User: The target is a Rieske domain-containing protein from a Cyclobacteriaceae bacterium: MIVKLFSSKKEAIEEVPKGTTRKLVVKNKGYLLIHSNQGFSVSDELCPHQHESLSKGNLNGFNEIICPLHEYRFNLKTGVESANKCSHLTLYQIAVKSDGLYIEI

The starting nanobody, numbered sequentially along the chain: QVKLEESGGGLVQAGRSLRLSCAASEHTFSKYSMGWFRQAPGKERESVAVISFDGGSTSYADSVKGRFTISRDNAKKTLYLQMNSLKPEDTAVYYCAAMDRFDLDPQSWGQGTQVTVSS

Backbone model:
């Protein structure tokens, strides 16, 4: 399923500044749009360990989102948890174009 | 909450066309993704077509692809459904729905308009 979130890349950056996240809900499932130092990523909203929301998780300089409950770190390129101690975070396809931001979920 | 009102339903022969309209009262209509849903007797409400907040992306149920066209006019705050080559299986109550572009579960519904397709 392809979803268009913004009408331009400029709008996407204005609404989701670097270092921030935005929740998405589709068919009663939560997703997270993440603007890290390396650009935009989309993941499941919930941490795979104990389902804590990543919406309040910190972003670090290693392109990782950090679960606020147990501080598991997930790579935003691969979804892999840094110590391999829990399931990886599901990442989704994203396209940032001049005419908008599109996600495939 | 967006107030939505459908119109254009009625009784029509198979193979003919109808155009549904949905008027919205909200100034910020252009901030919402919009959809048409339908519910046949004894069935669950199903998505028919969805259009993005700016009209730049559309999607359709497989059963209506190539026959139905969703469109919107943000200046008139109106959503449309052009229904061509109607079949008896298209008989349902058709609902207009509004969705926040970050929450595609509908938050606002119209009252519905009946479409009945006779053979």
């Amino acid at each position: 399923m392809i979803v268009k979130l913004f009408s331009s890349k400029k709008e996407a950056i204005e609404e989701v500044p670097k270092g921030t996240t935005r929740k998405l809900v589709v068919k009663n499932k939560g997703y997270l749009l993440i603007h890290s130092n390396q650009g935009f990523s989309v993941s499941d909203e919930l941490c795979p360990h104990q389902h804590e929301s990543l919406s309040k998780g910190n972003l670090n300089g290693f392109n990782e989102i950090i679960c606020p409950l147990h501080e598991y770190r997930f790579n935003l390129k691969t979804g892999v948890e840094s110590a391999n101690k829990c399931s990886h975070l599901t990442l989704y396809q994203i396209a940032v174009k001049s005419d908008g931001l599109y996600i495939e979920i | 909450q967006v107030k939505l009102e459908e119109s254009g339903g009625g009784l029509v022969q198979a193979g003919r066309s109808l155009r549904l309209s949905c008027a919205a009262s909200e100034h910020t209509f252009s901030k919402y993704s919009m959809g048409w849903f339908r519910q046949a007797p004894g069935k669950e409400r199903e998505s028919v077509a969805v259009i993005s907040f700016d009209g730049g992306s559309t999607s359709y149920a497989d059963s209506v692809k190539g026959r139905f066209t969703i469109s919107r006019d943000n200046a008139k705050k109106t959503l449309y459904l052009q229904m061509n080559s109607l079949k008896p299986e298209d008989t349902a109550v058709y609902y207009c729905a509004a969705m926040d572009r970050f929450d595609l579960d509908p938050q606002s519904w119209g009252q519905g308009t009946q479409v009945t397709v006779s053979s």

Reply: All structures and binding outcomes here are computed, not measured.

User: How does F53H/F102S affect binding?

Reply: Predicted binding is severely impaired. Binder Phe53, in CDR2, rests on target Leu5, Phe6 and Ser7, and Phe102, in CDR3, on Leu5, Phe6 and Arg22. The mutant has no reliable pose, perhaps because polar side chains cover this largely hydrophobic patch poorly.

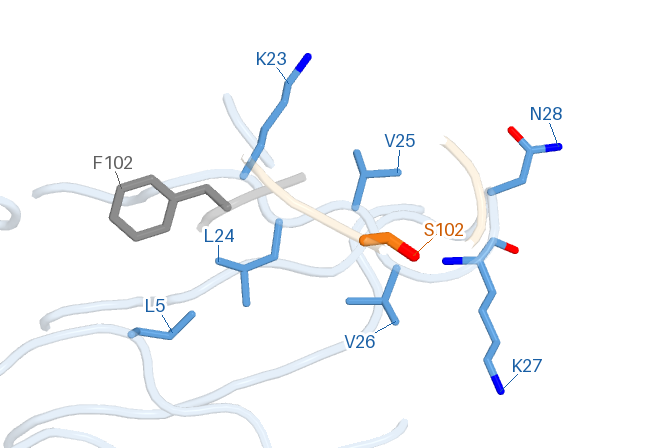
F102S overlaid on the parent pose near target Leu5 and Val25, with the old side chain gray, the new orange and target residues blue. Throughout, dashed lines are the polar contacts of just the one model drawn; only those that persist from model to model count as bonds in the text.

User: Is F53W/D54N/Q107A a poorer binder than the parent sequence?

Reply: Yes, far poorer in the prediction, with no dependable placement. Binder Asp54 forms a salt bridge with target Lys4 and a hydrogen bond to Ser7. Asparagine lacks the charge, and tryptophan may crowd the Phe53 site. Gln107 has no steady contact to lose.

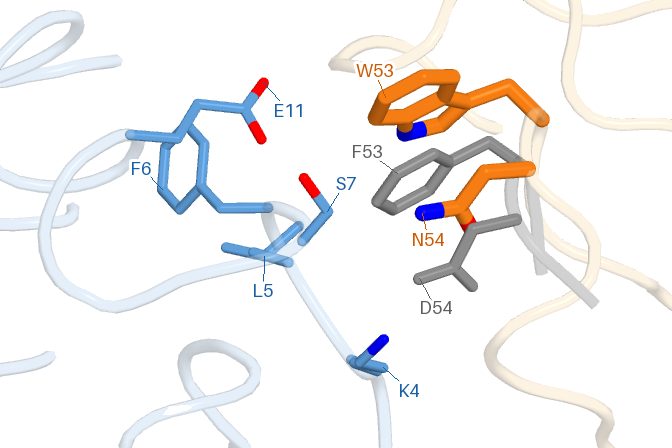
F53W/D54N beside target Lys4, Phe6 and Ser7.

User: Is D54N/L104I bad news?

Reply: Yes, very bad news for modelled binding, and the pose is uncertain. Binder Leu104 lies against target Val3 and Val26 and pairs its backbone with Val25. Isoleucine branches nearer the backbone and may fit badly, though Asp54's charge also disappears.

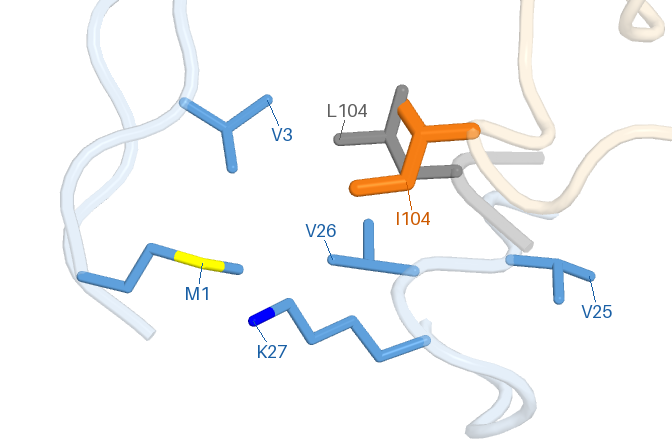
L104I near target Val3, Val25 and Val26.

User: Can D105G/Q107R be regarded as beneficial?

Reply: No, it is predicted to be highly detrimental, leaving no credible pose. Binder Asp105 hydrogen-bonds to the backbone of target Lys27 and Asn28. Glycine has no side chain to hold that loop, while Arg107 adds positive charge at a position without steady contact.

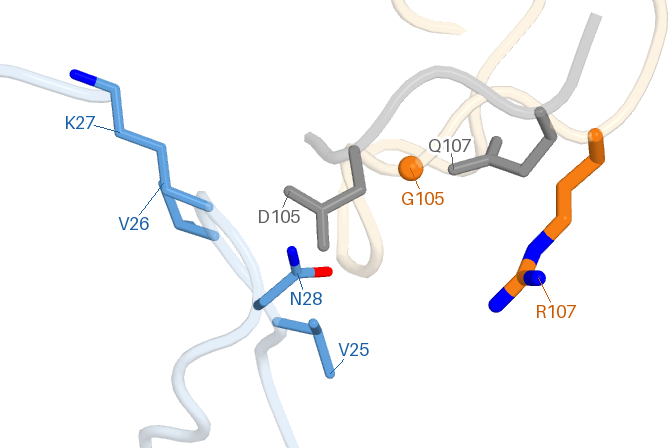
D105G/Q107R with target Lys27 and Asn28.

User: Gain, loss or no change from G56D/R101S?

Reply: A large predicted loss, with no settled pose. Binder Arg101 forms a salt bridge with Glu11 on a target helix and hydrogen-bonds to Leu5's backbone. Serine is short and uncharged. Gly56 only grazes target Lys4, and aspartate's own effect is unclear.

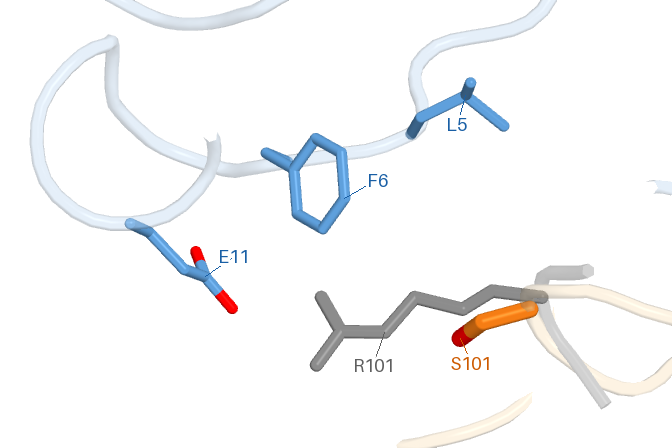
R101S near target Leu5 and Glu11.

User: Should R101L/D103Q keep, gain or lose binding?

Reply: It is expected to lose heavily, and no trustworthy pose emerges. Leucine cannot supply the salt bridge to target Glu11 either. Binder Asp103 leans on target Val25, where the longer glutamine may also fit less well.

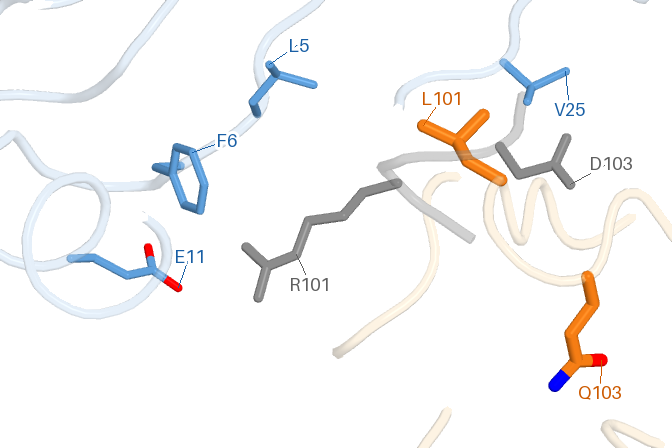
R101L/D103Q overlaid on the parent pose near target Glu11 and Val25.

User: What is the outcome of S57G/S59D?

Reply: Predicted binding improves, making this the parent sequence. Binder Ser57 sits against target Lys4, which Gly57 only brushes. Ser59 has no steady contact, whereas Asp59 just reaches target Met1 and Ile2. Such faint contacts do not explain the gain.

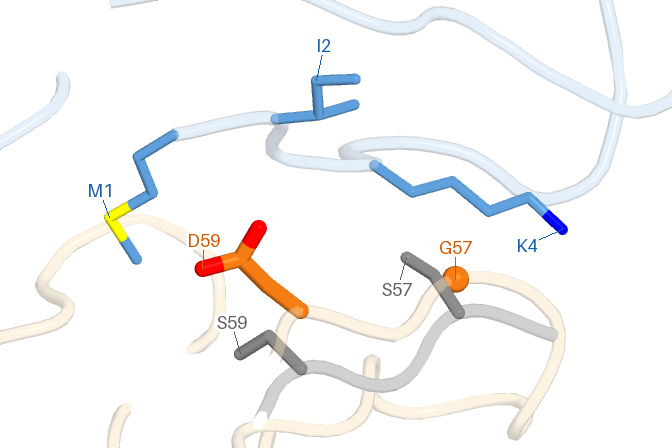
S57G/S59D beside target Met1, Ile2 and Lys4.

User: Is G56Q/G57V/D103N a poorer binder?

Reply: No, it is modelled as a better one and becomes the parent sequence. Where glycine hardly touches, binder Val57 packs against target Ile2, Lys4 and Tyr102, plausibly adding hydrophobic burial, though its share is not isolated. Gln56 skims Lys4, and Asn103 stays on Val25. The gain comes despite losing the hydrogen bonds from binder Asp54 to Ser7 and Arg101 to Leu5.

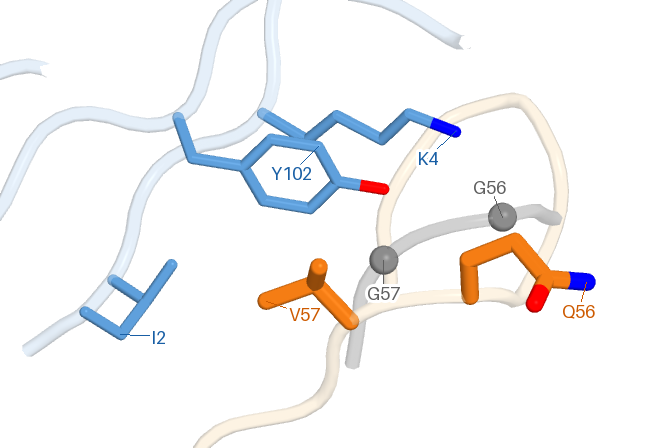
G56Q/G57V with target Ile2, Lys4 and Tyr102.

User: Does F102R/D105N spell trouble?

Reply: Yes, serious trouble in the prediction, with no convincing pose. Binder Arg102 would bring positive charge to target Leu5 and Phe6, close to Arg22. Asn105 lacks the negative charge that probably suits the backbone at target Lys27 and Asn28.

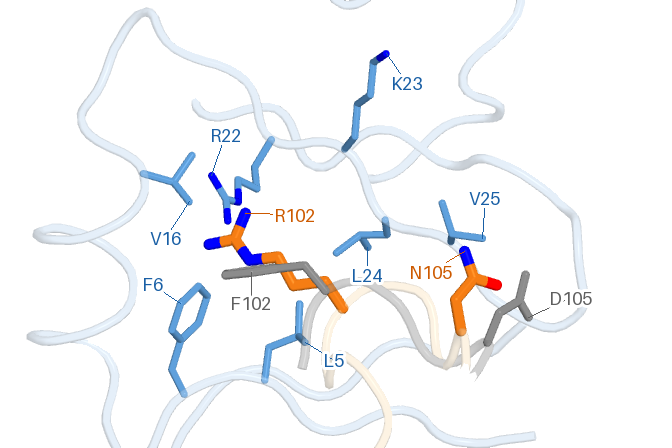
F102R/D105N overlaid on the parent pose, with target Leu5, Phe6 and Arg22.

User: Is V57T/N103Q/L104I beneficial?

Reply: No, it is computed to be strongly detrimental and cannot be placed reliably. Threonine puts a hydroxyl into binder Val57's mostly nonpolar contact. The other replacements reshape CDR3 along target Val25, and both appear in earlier weakened mutants, so the cause is unresolved.

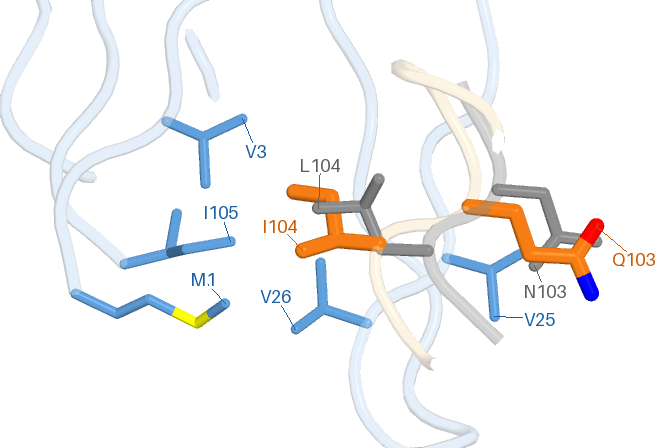
N103Q/L104I near target Val3, Val25 and Val26.

User: Gain, loss or no change from S33T/F102L?

Reply: A predicted gain, and both replacements carry forward. Binder Leu102 keeps target Leu5, Arg22 and the backbone bond to Val25, while trading Phe6 for Leu24. Leucine may nestle better against that strand. Position 33, in CDR1, has no steady contact either way, but could contribute indirectly.

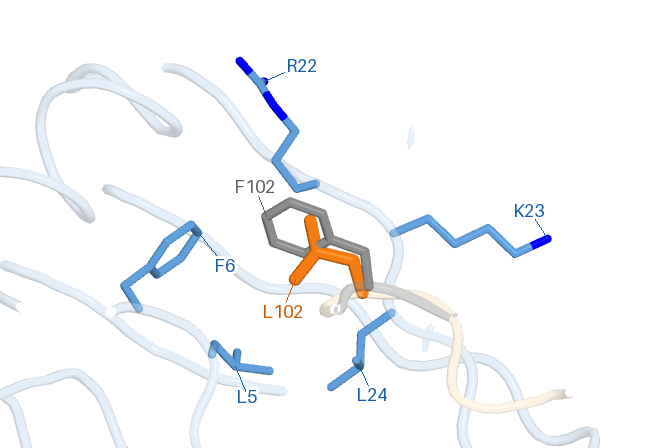
F102L among target Leu5, Phe6, Arg22 and Leu24.

User: Is F53W/V57S/D100G likely to keep, gain or lose binding?

Reply: It is predicted to lose a great deal, and its pose is unresolved. Binder Phe53 now spans target Lys4 through Ser7, where tryptophan may be too bulky. Serine shrinks Val57's nonpolar surface. Asp100 makes no steady contact, but glycine could loosen CDR3.

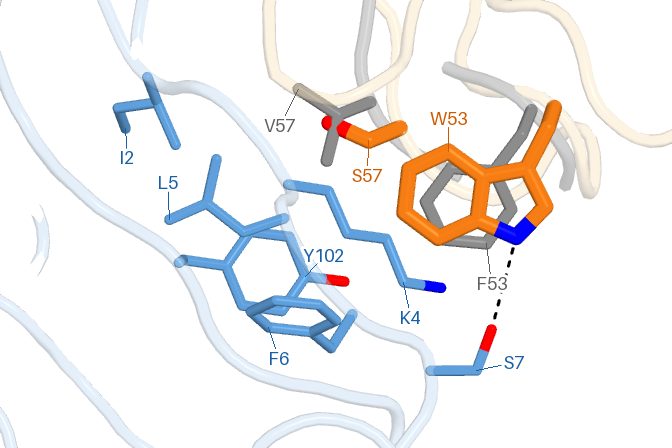
F53W/V57S near target Ile2, Lys4, Phe6 and Tyr102.

User: How would you characterise F53L/N103S?

Reply: Modelled binding is greatly impaired, with no firm pose. Leucine stays hydrophobic but lacks the flat ring that binder Phe53 lays along the target strand. Ser103 offers target Val25 less surface than asparagine does. Either could matter.

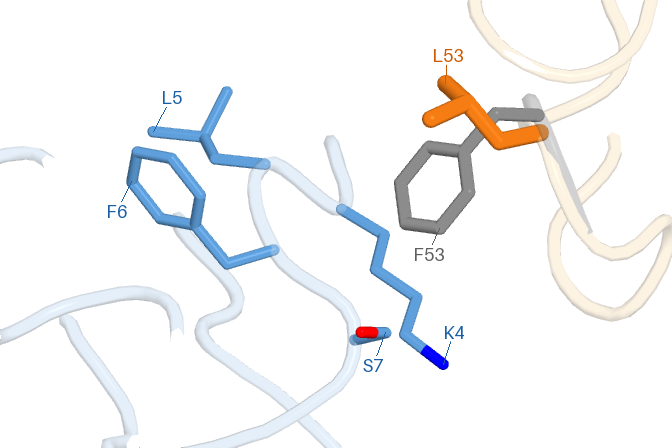
F53L overlaid on the parent pose beside target Lys4 through Ser7.

User: Does L102I/N103R/D105N bind more poorly than the parent sequence?

Reply: Yes, much more poorly by prediction, and its placement is uncertain. Isoleucine's branching may disturb binder position 102's fit against target Leu24. The other replacements make CDR3 more positive, which may be unwelcome near target Arg22 and Lys27.

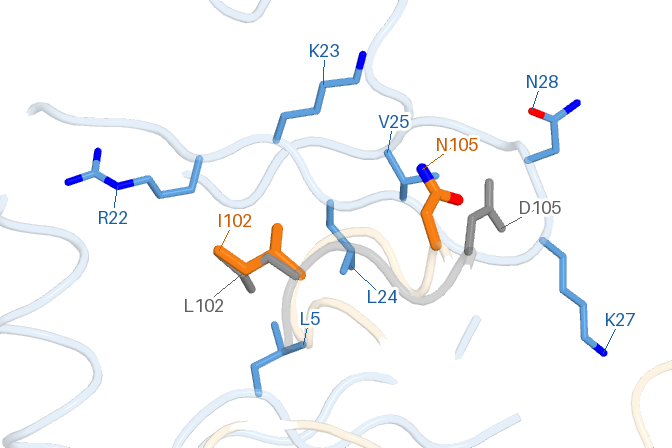
L102I/D105N overlaid on the parent pose near target Leu24, Lys27 and Asn28.

User: Is Q56G/D59V/L104F bad news?

Reply: Yes, predicted binding falls steeply. Binder Gln56 hydrogen-bonds to target Lys4 in the current parent sequence, and glycine loses that. Val59 still meets Met1, without aspartate's charge. Phe104 keeps leucine's contacts and adds target Leu5 and Leu24, so touching more residues does not ensure a better design.

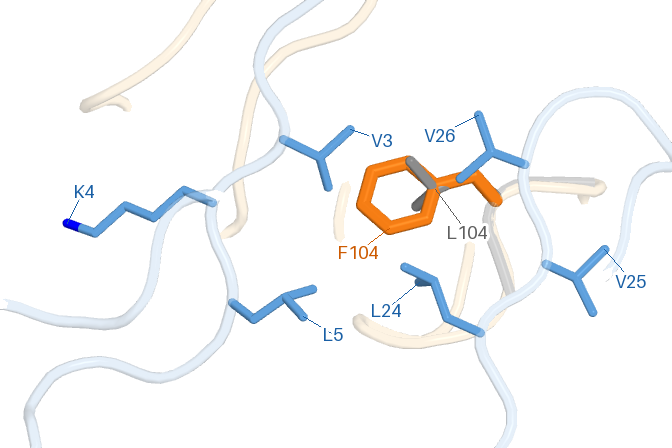
L104F among target Val3, Leu5, Leu24 and Val26.

User: Does L104Y/D105H help engage the target?

Reply: No, it is expected to be very harmful. Binder Tyr104 retains leucine's contacts, but His105 merely grazes target Asn28, giving up the bonds to that loop's backbone. Binder Leu102 also leaves target Leu24. A new salt bridge from binder Asp59 to target Lys27 apparently cannot compensate.

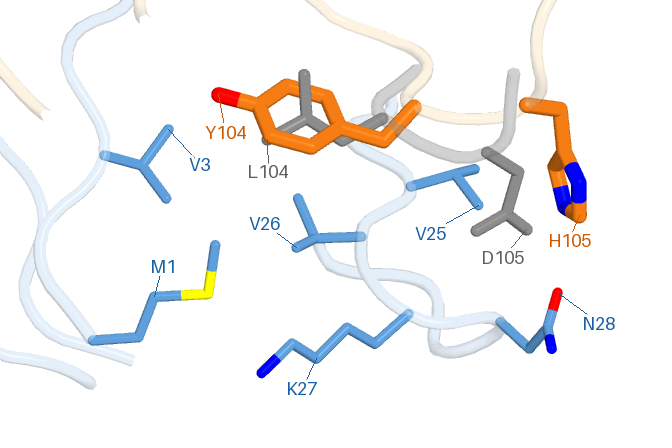
L104Y/D105H near target Val3, Val26, Lys27 and Asn28.

User: Gain, loss or no change from L102F/D105Y?

Reply: A large computed loss. Binder Phe102 regains target Phe6 and keeps Leu24. Tyr105 rests on and hydrogen-bonds to Asn28 but loses Lys27's backbone, and binder Asp59 leaves Met1. Since earlier parents tolerate Phe102, the replacement at 105 is the likelier cause.

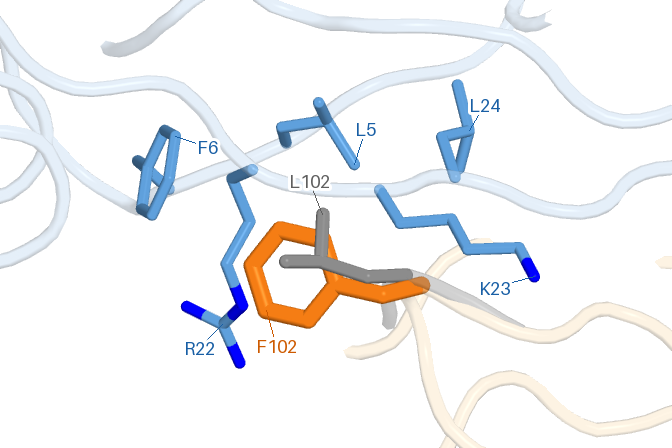
L102F among target Leu5, Phe6, Arg22 and Leu24.

User: Which design is best overall?

Reply: The one carrying S33T/G56Q/S57V/S59D/F102L/D103N, predicted to bind far better than the start, with a confidently modelled interface: QVKLEESGGGLVQAGRSLRLSCAASEHTFSKYTMGWFRQAPGKERESVAVISFDGQVTDYADSVKGRFTISRDNAKKTLYLQMNSLKPEDTAVYYCAAMDRLNLDPQSWGQGTQVTVSS

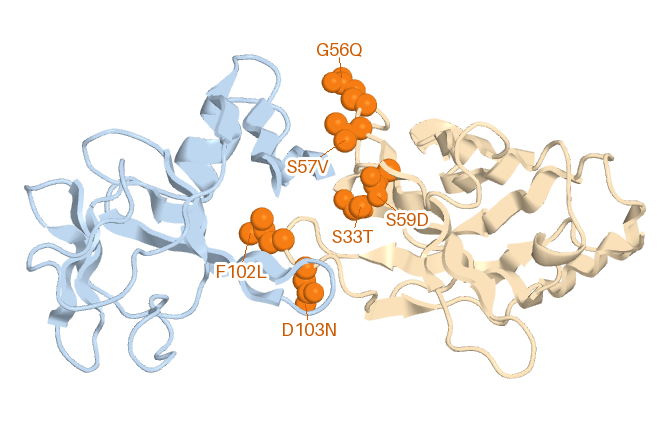
The final complex, with the target pale blue, the binder pale orange and changed side chains as orange spheres.

User: What does this target want from a binder?

Reply: The predictions favor nonpolar packing on its strands, flanked by polar anchors. In binder CDR2, that means phenylalanine at 53 along target Lys4 through Ser7, a compact hydrophobe at 57 against Ile2 and Tyr102, Asp54 and Gln56 engaging Lys4, and Asp59 beside Met1.

In CDR3, they favor leucines at 102 and 104, their backbones paired with target Val25 and a modest side chain such as Asn103 between them. Binder Arg101 meets target Glu11, and Asp105 holds the backbone of Lys27 and Asn28.

They disfavor removing the charges at 54, 101 or 105, putting polar residues at 53, 57 or 102, and changing the size or branching at 53 or 104. Every mutant combines replacements, so these preferences remain inferences.